Mutating an antibody Fv against a helical face of Cas2

A binder for this site on the bacterial CRISPR-associated endoribonuclease Cas2 faced a mixed chemical problem. It had to cover a helix on which long, charged side chains stood among very small residues, with an acidic loop at one end and hydrophobic strand residues alongside. Covering such a surface means displacing water from polar groups, and the contacts that replace it must repay that cost.

The target sequence was: MWILAIYDICEPRRLNRVAKILKDYGYRVQKSKFEIEVSDRSFAELRTRIAGVIEDSVDGVKYIPLCDRCRGKTEIIGLGRYVDPDHEFVIV

The starting Fv was: VH: QVQLVQSGAEVKKPGASVKVSCKAFGYDFDVSIIHWVRQAPGQGLEWVGWIIIVLDNTRYAQKFQGRVTMTRDTSISTAYMELSRLRSDDTAVYYCARLLFLNFDYEISWGQGTMVTVSS VL: DIQMTQSPSSVSASVGDRVTIACQASQYINNYLNWYQQRPGKAPQLLIYKASNLESGVPSRFSGSGSGTDFTLTINSLQPEDFATYYCQQYLISRWTFGGGTKLEIK

Modelled complex:
């Protein structure tokens, strides 16, 4: 199962810890954006680990499933990677 | 699925400590979050804290900071809550509750509760 | 902290009645709200998750609605086993907070 993880972490140490965890499941596609490949169990593990390191009163993490149809419609423009949050997901 | 079985009732004197156990059955313990919630007689539910099992990471309600310690032993799938310097207003039923993420959903299971009575 | 305000604190009703219980969050919680039923001497039991989804095995006479800050639990056609205390709970943030409870009593 492919998932786009998007995060906004207010504090640099927590930001780095979140990125380090996500690297165990996938790869960075943009600043604060990872594409991850997980099973049901490894996704449960990931969500649990992230919950343990964020301050959820001020931080946020969004997990967006990437279905085959949605992955096929992704468009990348420019030298930097950009995700249109309304219509598109980034696949690297 | 996993049942949560808690240790038996305890009677303690003020100033003592109590350690409540919560044993989980099944393979999902490592990816669980164990919350502890208490309920004083005739009162509502009050969050005490949680432990992230895979990280051995904890967070406590401010009211309990410095008096509560949450631990786990993954070899026997058991979580613990220890509350020190007990006072009479710590008399309550203490529940463990397991949160398990399932895809984009979740499961919550509650232990049966452990009555802790603090009597002078 | 996200404060959860439940009303009424108690309700007296008869078998067959329809009851509504309100819960308000002090901040936006989207739909991250659970409803629990607690019978005397028992652990809380999950009835409704994500504001409106019935937990497996929960009778269809229970329903939940709302999003954002205002939520409602509705029990249609009360049965004798429904006389219990009901709690709402937010889980948008991991520091869980609960409503003060609503005690549903036989009239």
């Amino acid at each position: 199962m492919w998932i786009l993880a998007i995060y906004d972490i207010c504090e640099p140490r927590r930001l780095n810890r979140v990125a380090k965890i996500l690297k165990d499941y996938g790869y960075r596609v943009q600043k604060s954006k990872f594409e991850i490949e997980v099973s049901d169990r490894s996704f449960a593990e990931l969500r649990t680990r992230i919950a343990g390191v964020i301050e959820d009163s001020v931080d946020g993490v969004k997990y967006i499933p990437l279905c085959d149809r949605c992955r096929g419609k992704t468009e990348i423009i420019g030298l930097g990677r950009y995700v249109d949050p309304d219509h598109e997901f980034v696949i690297v | 699925q996993v049942q949560l079985v808690q240790s038996g009732a305890e009677v303690k004197k003020p100033g003592a400590s109590v350690k409540v156990s919560c044993k989980a059955f099944g393979y999902d313990f490592d990816v669980s979050i164990i919350h502890w919630v208490r309920q004083a007689p005739g009162q509502g539910l009050e969050w005490v804290g949680w432990i992230i099992i895979v990280l051995d990471n904890t967070r406590y309600a401010q009211k309990f900071q410095g008096r509560v310690t949450m631990t786990r032993d993954t070899s026997i799938s058991t979580a613990y809550m220890e509350l020190s310097r007990l006072r009479s207003d710590d008399t309550a039923v203490y529940y463990c509750a397991r949160l398990l993420f399932l895809n984009f959903d979740y499961e919550i299971s509650w232990g049966q509760g452990t009555m802790v009575t603090v009597s002078s | 902290d996200i404060q959860m305000t439940q009303s009424p604190s108690s309700v007296s009703a008869s078998v067959g009645d329809r009851v509504t219980i309100a819960c308000q969050a002090s901040q936006y919680i989207n739909n991250y709200l659970n409803w629990y039923q607690q019978r005397p001497g028992k652990a809380p039991q999950l009835l409704i998750y994500k504001a409106s989804n019935l937990e497996s095995g929960v009778p269809s006479r229970f329903s939940g609605s709302g999003s954002g800050t205002d939520f409602t639990l509705t029990i249609n056609s009360l049965q004798p086993e429904d006389f219990a205390t009901y709690y709402c709970q937010q889980y948008l943030i991991s520091r869980w907070t609960f409503g003060g409870g609503t005690k549903l009593e036989i009239k």

Every structure and outcome here reflects a computational prediction of the interface, and none was measured at the bench. Binder residues carry H: for the heavy chain or L: for the light chain, while Cas2 residues have no prefix. Numbering runs sequentially along each chain rather than by an antibody scheme. Each round began from the parent sequence, meaning the best design up to then.

Round 1 changed H: valine 31 to serine and L: isoleucine 93 to aspartate. The valine, in CDR-H1, had rested on Glu45 and made a backbone hydrogen bond to Thr48, while the isoleucine, in CDR-L3, lay against Asp56. The pair rendered the binder far less potent in predicted binding and was dropped. No reliable pose emerged, but a smaller packing surface and a carboxylate facing Asp56 were both plausible costs.

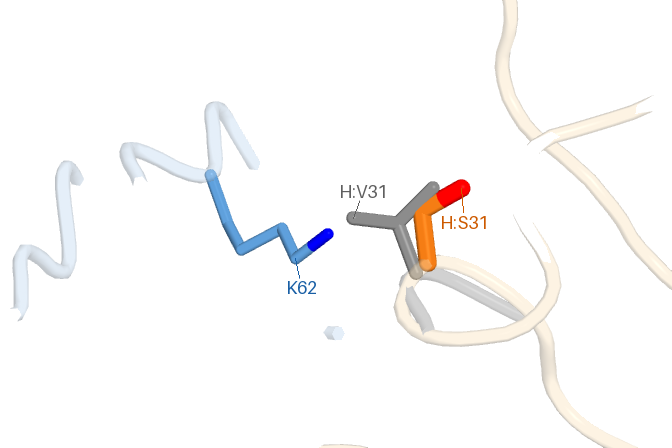
H: valine 31 to serine near Lys62, with the old binder overlaid on the new pose, the old side chain gray, the new one orange and target residues blue. These views use one predicted model apiece and draw its polar contacts as dashes; a bond that most other predictions lack is treated as absent in the text.

Round 2 changed H: phenylalanine 101 to tyrosine and L: serine 94 to lysine. The CDR-H3 ring had covered Ala44, Arg47 and Thr48, and the serine had hydrogen bonded to Asp56. With these included, the binder was expected to track the parent sequence closely, so neither was kept. The lysine added a salt bridge to Asp56 and reached Ala51, but the tyrosine missed Ala44 and H:Ile52 left Thr48 and Gly52. Gains and losses may have cancelled.

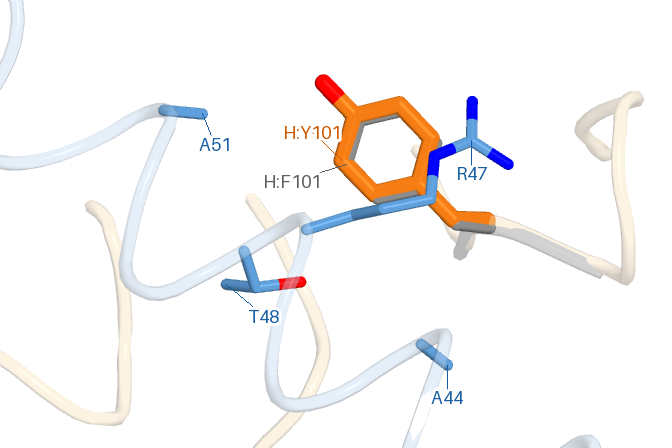
H: phenylalanine 101 to tyrosine, with Ala44, Arg47, Thr48 and Ala51.

Round 3 combined H: valine 31 to isoleucine, at the Glu45 and Thr48 contact, with H: phenylalanine 101 to tyrosine, over Ala44, Arg47 and Thr48. Carrying both, the binder formed a stronger predicted interaction and became the parent sequence. Those contacts survived, the isoleucine also reached Arg41, and H:Asp30 gained a salt bridge to that arginine. The larger aliphatic side chain may have seated CDR-H1 better, though this round could not separate the mutations.

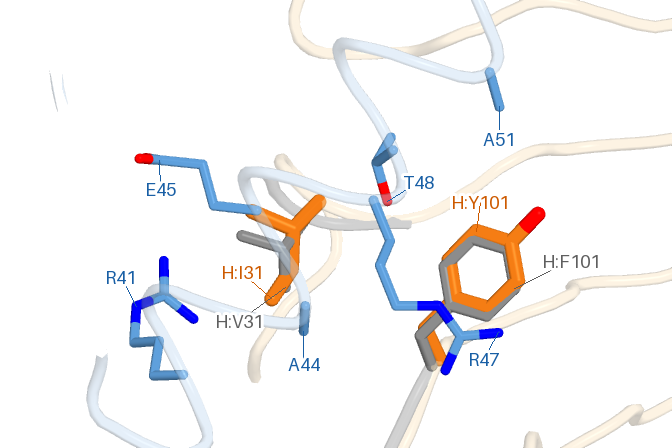
H: valine 31 to isoleucine and H: phenylalanine 101 to tyrosine, with Arg41, Ala44, Glu45, Arg47, Thr48 and Ala51.

Round 4 changed H: aspartate 30 to isoleucine, replacing a salt bridge partner of Arg41. The mutant was classed as neutral for predicted affinity and set aside. The isoleucine made no lasting contact, so the bridge seemed dispensable, perhaps because H:Asp28 already paired with Arg41.

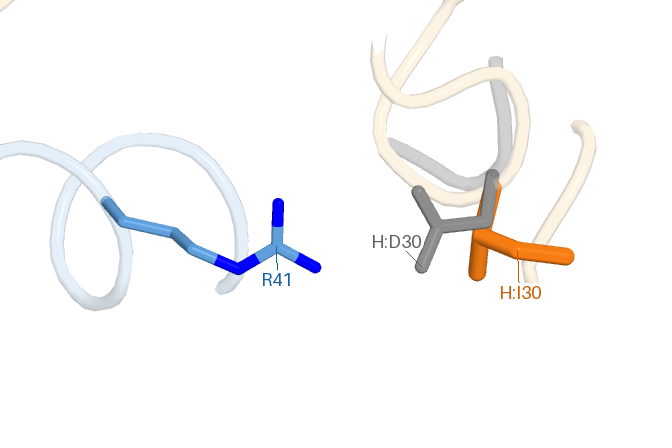
H: aspartate 30 to isoleucine, with Arg41.

Round 5 changed H: isoleucine 31 to valine and H: asparagine 103 to isoleucine. The former had contacted Arg41, Glu45 and Thr48, and the latter had made a backbone hydrogen bond to Arg47. Here the mutations lowered computed binding and were rejected. The valine traded Arg41 for Ala44, and H:Ile103 lay against Met1, Asp40 and Phe43 instead of Arg47. H:Tyr101 lost Ala44, and H:Phe104 lost Ile3 and Phe43. A displaced CDR-H3, poorer packing on Arg41, or both could have been responsible.

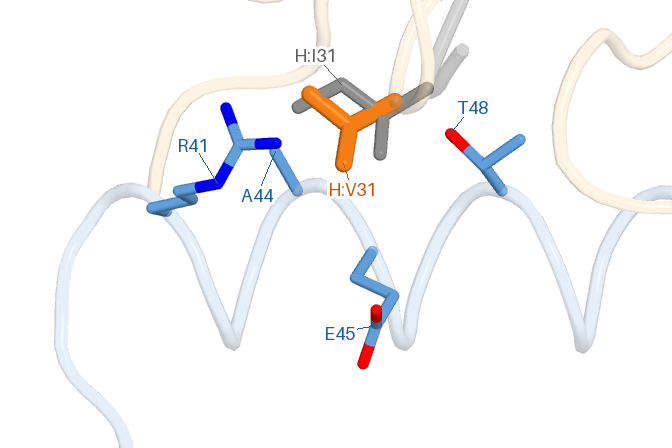
H: isoleucine 31 to valine, with Arg41, Ala44, Glu45 and Thr48.

Round 6 changed H: serine 32 to aspartate and H: tyrosine 101 to asparagine. The serine had only grazed Thr48, whereas the tyrosine had spanned Ala44, Arg47 and Thr48. The predicted outcome was a large loss of binding, and the parent sequence stood. The complex could not be modelled with confidence. Removing the broad ring might explain that, as might forcing a charge close to Thr48.

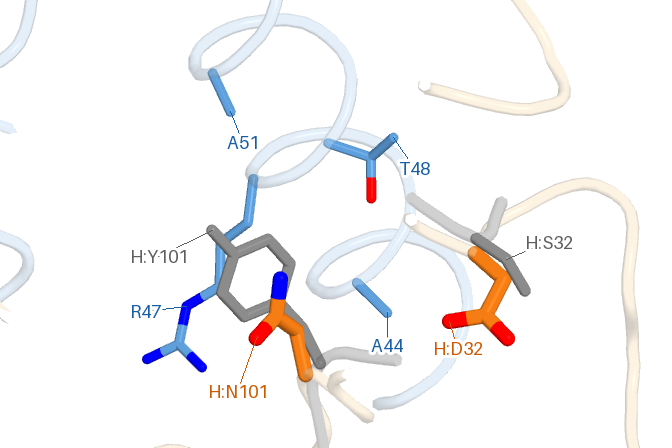
H: tyrosine 101 to asparagine and H: serine 32 to aspartate, with Ala44, Arg47, Thr48 and Ala51.

Round 7 paired H: leucine 55 to phenylalanine with H: tyrosine 101 to arginine. The CDR-H2 leucine had sat on Arg49 and Gly52, and the tyrosine on the patch around Arg47. These mutations were predicted to render the binder far less potent and were discarded. With no dependable pose, crowding by the phenylalanine and repulsion between the new arginine and Arg47 remained guesses.

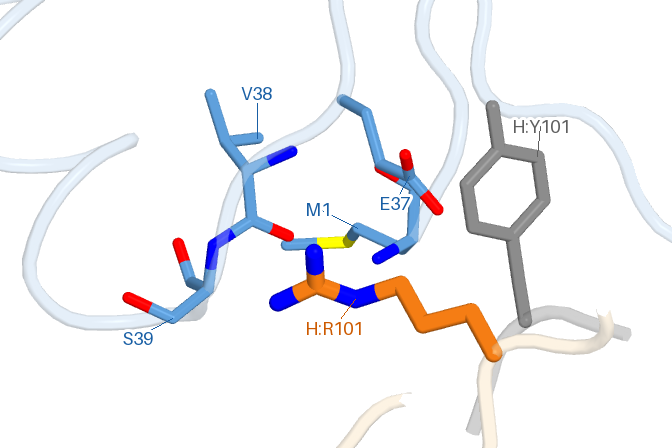
H: tyrosine 101 to arginine, with the old binder overlaid on the new pose and Met1, Glu37, Val38 and Ser39 drawn.

Round 8 changed H: isoleucine 52 to asparagine in CDR-H2, where the isoleucine had leaned on Gly52. As long as this mutation was included, the binder was expected to outbind the parent sequence by a wide margin, and it was carried forward. The asparagine hydrogen bonded to the backbone of Thr48. Around it, H:Ile33 settled onto Thr48, and H:Val54 onto Thr48 and Arg49. Small residues such as Gly52 leave a helix backbone accessible, so the amide probably satisfied an exposed carbonyl while letting its neighbours approach.

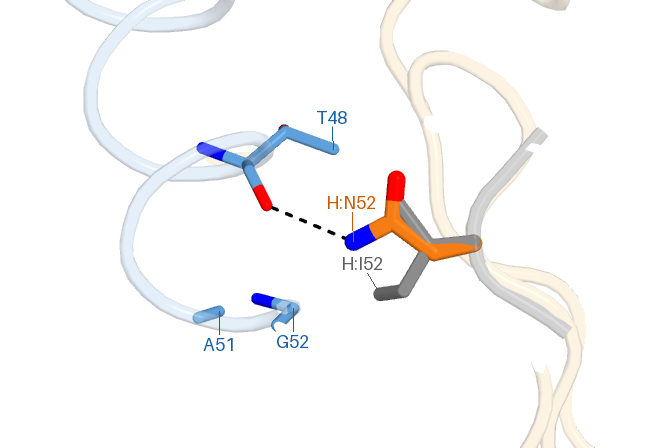
H: isoleucine 52 to asparagine, with Thr48, Ala51 and Gly52.

Round 9 changed H: aspartate 105 to glutamine at a CDR-H3 position that only brushed Arg47. Carrying it, the binder formed a weaker modelled interaction, so the aspartate stayed. The glutamine brushed Arg47 too, and the contacts did not explain the loss. Longer-range attraction to the arginine may have mattered.

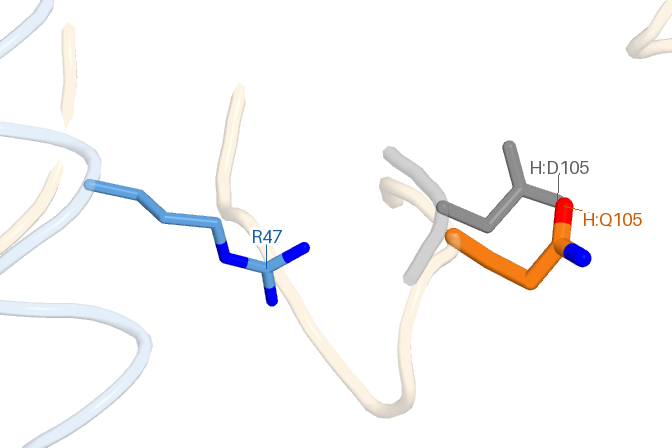
H: aspartate 105 to glutamine, with Arg47.

Round 10 changed H: leucine 102 to isoleucine, also at the fringe of Arg47. The prediction classed this mutant as affinity-neutral, and it was not retained. The isoleucine had no persistent contact, although H:Trp50 now touched Gly52. A swap between isomers at a marginal position apparently mattered little.

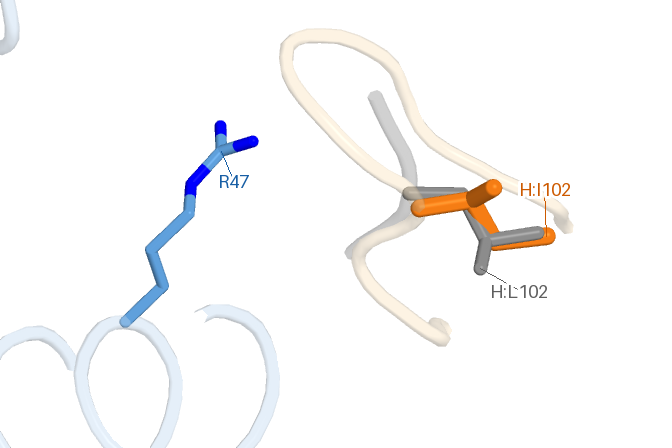
H: leucine 102 to isoleucine, with Arg47.

Round 11 changed L: tyrosine 32 to lysine in CDR-L1, where the tyrosine had no stable contact with Cas2. Here the mutation kept predicted binding steady, leaving the parent sequence in place. The lysine found no partner either, presumably because it lay outside the interface.

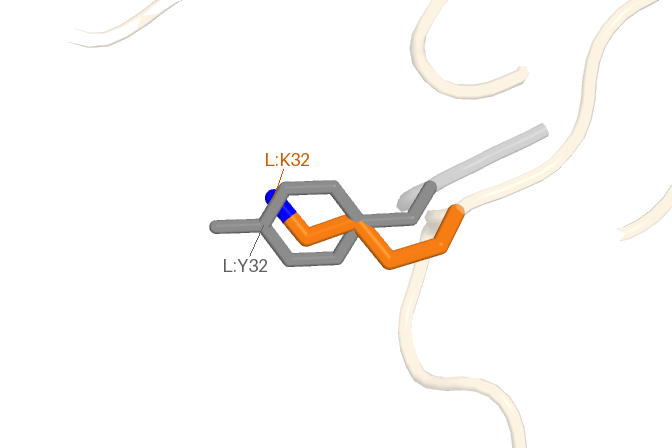
L: tyrosine 32 to lysine, with no target residue near enough to draw.

Round 12 combined H: tyrosine 101 to phenylalanine with L: tyrosine 32 to lysine. The heavy chain ring by then covered Ala44, Arg47, Thr48 and Ala51, while the light chain ring stood clear. The computed outcome was no real change in binding, and neither was adopted. Phenylalanine covered the same residues and the lysine remained unengaged. Since the lysine alone had been neutral, the hydroxyl of H:Tyr101 looked unnecessary, which pointed indirectly to H:Ile31 for the gain in round 3.

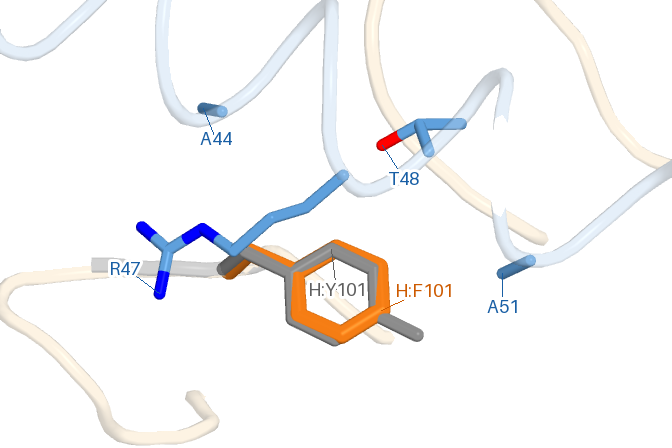
H: tyrosine 101 to phenylalanine, with Ala44, Arg47, Thr48 and Ala51.

Round 13 changed H: arginine 59 to proline. This CDR-H2 arginine had formed a salt bridge with Glu55 and a hydrogen bond to the Ile54 backbone. The mutation rendered the binder less potent in the prediction and was dropped. Proline held neither contact, and new packing of H:Trp50 on Ala51 and H:Asn57 on Gly52 did not compensate. Losing the grip on the acidic loop was the likely cost, possibly alongside backbone strain.

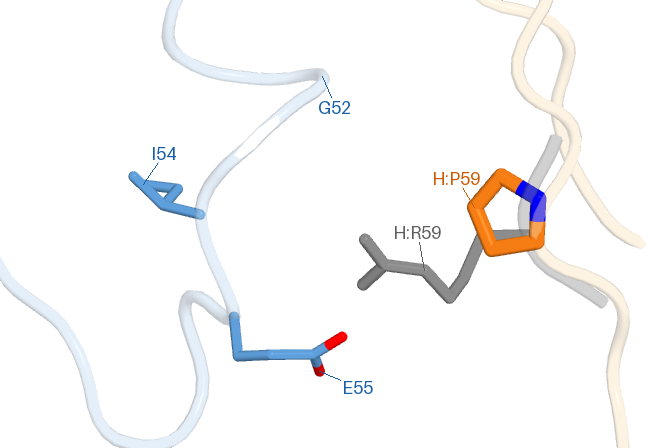
H: arginine 59 to proline, with Gly52, Ile54 and Glu55.

Round 14 changed H: serine 32 to phenylalanine and H: asparagine 52 to glutamate. The serine had skimmed Thr48, and the asparagine had bonded to its backbone. With both included, the binder was expected to fall far short of the parent sequence, which was retained. No convincing pose was found. A charged glutamate cannot donate a hydrogen bond to a carbonyl, and the bulky ring may not have fitted, so either could have contributed.

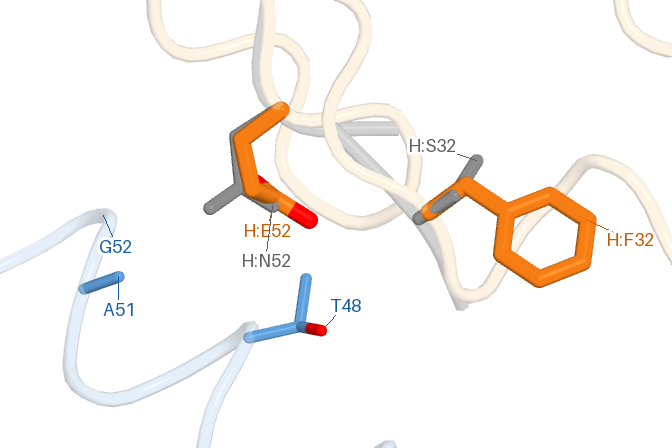
H: asparagine 52 to glutamate and H: serine 32 to phenylalanine, with Thr48, Ala51 and Gly52.

Round 15 changed H: arginine 59 to threonine and L: serine 94 to arginine. The old arginine had held Ile54 and Glu55, and the serine had held Asp56. Carrying the pair, the binder formed a weaker predicted interaction and was passed over. The threonine lost hold of the target, while L:Arg94 formed a salt bridge with Asp56 and bonded to the Ala51 backbone. Together with round 13, this suggested that a positive charge elsewhere on the loop could not replace H:Arg59.

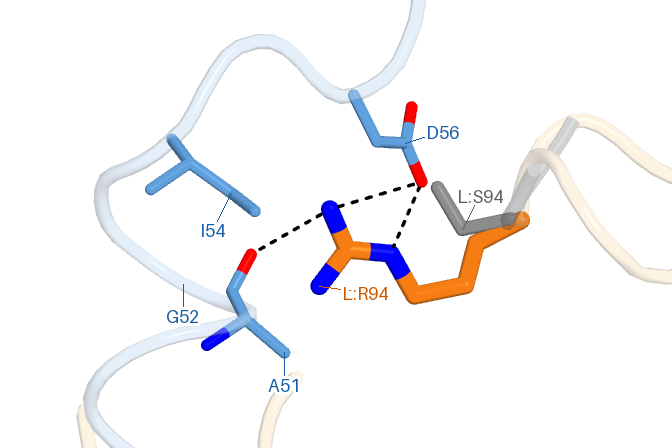
L: serine 94 to arginine, with Ala51, Gly52, Ile54 and Asp56.

Round 16 changed H: aspartate 28 to glutamine and H: leucine 55 to asparagine. The aspartate had paired with Arg41, and the leucine had covered Arg49 and Gly52. The mutant was predicted to be strongly affinity-reducing and was rejected. Both amides kept only glancing contact with those partners, probably because one lacked the charge and the other the nonpolar surface. Their shares of the loss were unresolved.

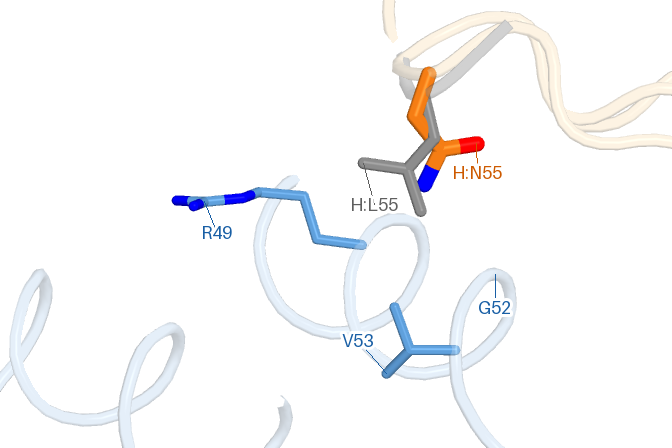
H: leucine 55 to asparagine, with Arg49, Gly52 and Val53.

Round 17 changed H: isoleucine 31 to arginine and H: asparagine 57 to leucine. The isoleucine had contacted Arg41, Glu45 and Thr48, and the asparagine had hydrogen bonded to the Gly52 backbone. Here the mutations sharply lowered modelled binding, and neither was kept. The binder could not be placed reliably. Arginine may have been repelled by Arg41, and a leucine side chain offered no hydrogen bond donor.

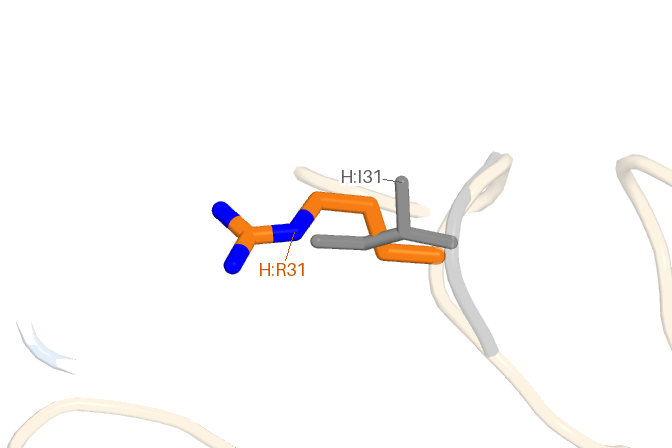
H: isoleucine 31 to arginine, with the old binder overlaid on the new pose and no target residue near enough to draw.

Round 18 changed H: arginine 59 to histidine and H: tyrosine 101 to serine. The arginine had engaged Ile54 and Glu55, and the tyrosine Ala44, Arg47, Thr48 and Ala51. The outcome was a large predicted loss of binding, so the parent sequence remained. Histidine scarcely reached Glu55, serine touched only Arg47, and the bridge from H:Asp28 to Arg41 disappeared. Shortening both side chains probably loosened the fit along the whole helix.

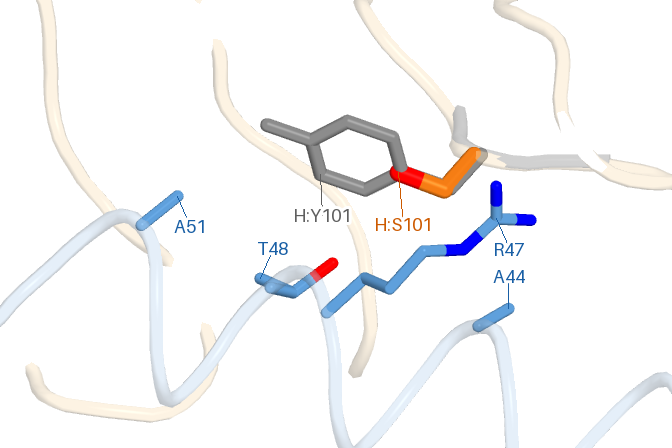
H: tyrosine 101 to serine, with Ala44, Arg47, Thr48 and Ala51.

The best design overall came from round 8 and carried H: valine 31 to isoleucine, H: isoleucine 52 to asparagine and H: phenylalanine 101 to tyrosine. Its interface was modelled confidently, and its predicted binding was far better than that of the starting Fv.

Its sequence was: VH: QVQLVQSGAEVKKPGASVKVSCKAFGYDFDISIIHWVRQAPGQGLEWVGWINIVLDNTRYAQKFQGRVTMTRDTSISTAYMELSRLRSDDTAVYYCARLLYLNFDYEISWGQGTMVTVSS VL: DIQMTQSPSSVSASVGDRVTIACQASQYINNYLNWYQQRPGKAPQLLIYKASNLESGVPSRFSGSGSGTDFTLTINSLQPEDFATYYCQQYLISRWTFGGGTKLEIK

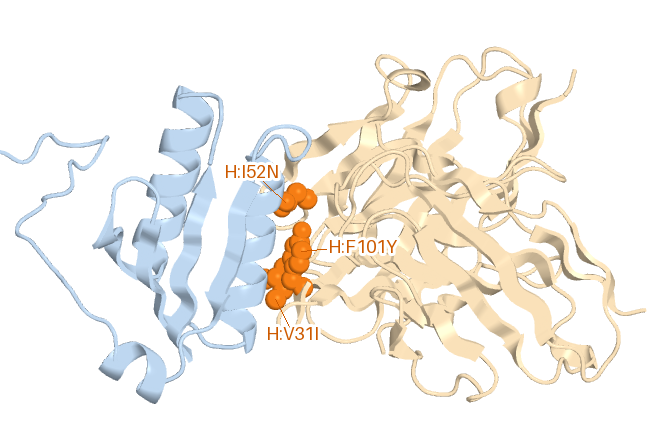
The whole final complex, with Cas2 pale blue, the binder pale orange and the side chains that differ from the start as orange spheres.

The predictions favored a binder that met the helix's exposed backbone with short amides and surrounded them with nonpolar packing. H:Asn52 at Thr48 had the clearest support, and H:Asn57 played a similar structural part at Gly52. The packing came from aliphatic residues at H:Ile31, H:Ile33, H:Val54 and H:Leu55, and from the ring of H:Tyr101, where phenylalanine served equally well. H:Phe104 covered Ile3, Phe43, Tyr63 and Pro65, though it was never varied.

Around that core, the predictions favored complementary charge: H:Arg59 reaching Glu55, H:Asp105 near Arg47 and, less certainly, H:Asp28 at Arg41. L:Ile93 and L:Ser94 supplied packing and hydrogen bonds at Asp56, while H:Asp30, H:Leu102 and L:Tyr32 tolerated the substitutions tried. The clearest things to avoid were a return to isoleucine at H:Asn52 and the loss of H:Arg59 or H:Asp105. On evidence from paired mutations only, the predictions also disfavored a nonaromatic replacement for H:Tyr101, bulk or charge at H:Ser32, polar replacements for H:Ile31 or H:Leu55, and like charges facing each other across the interface.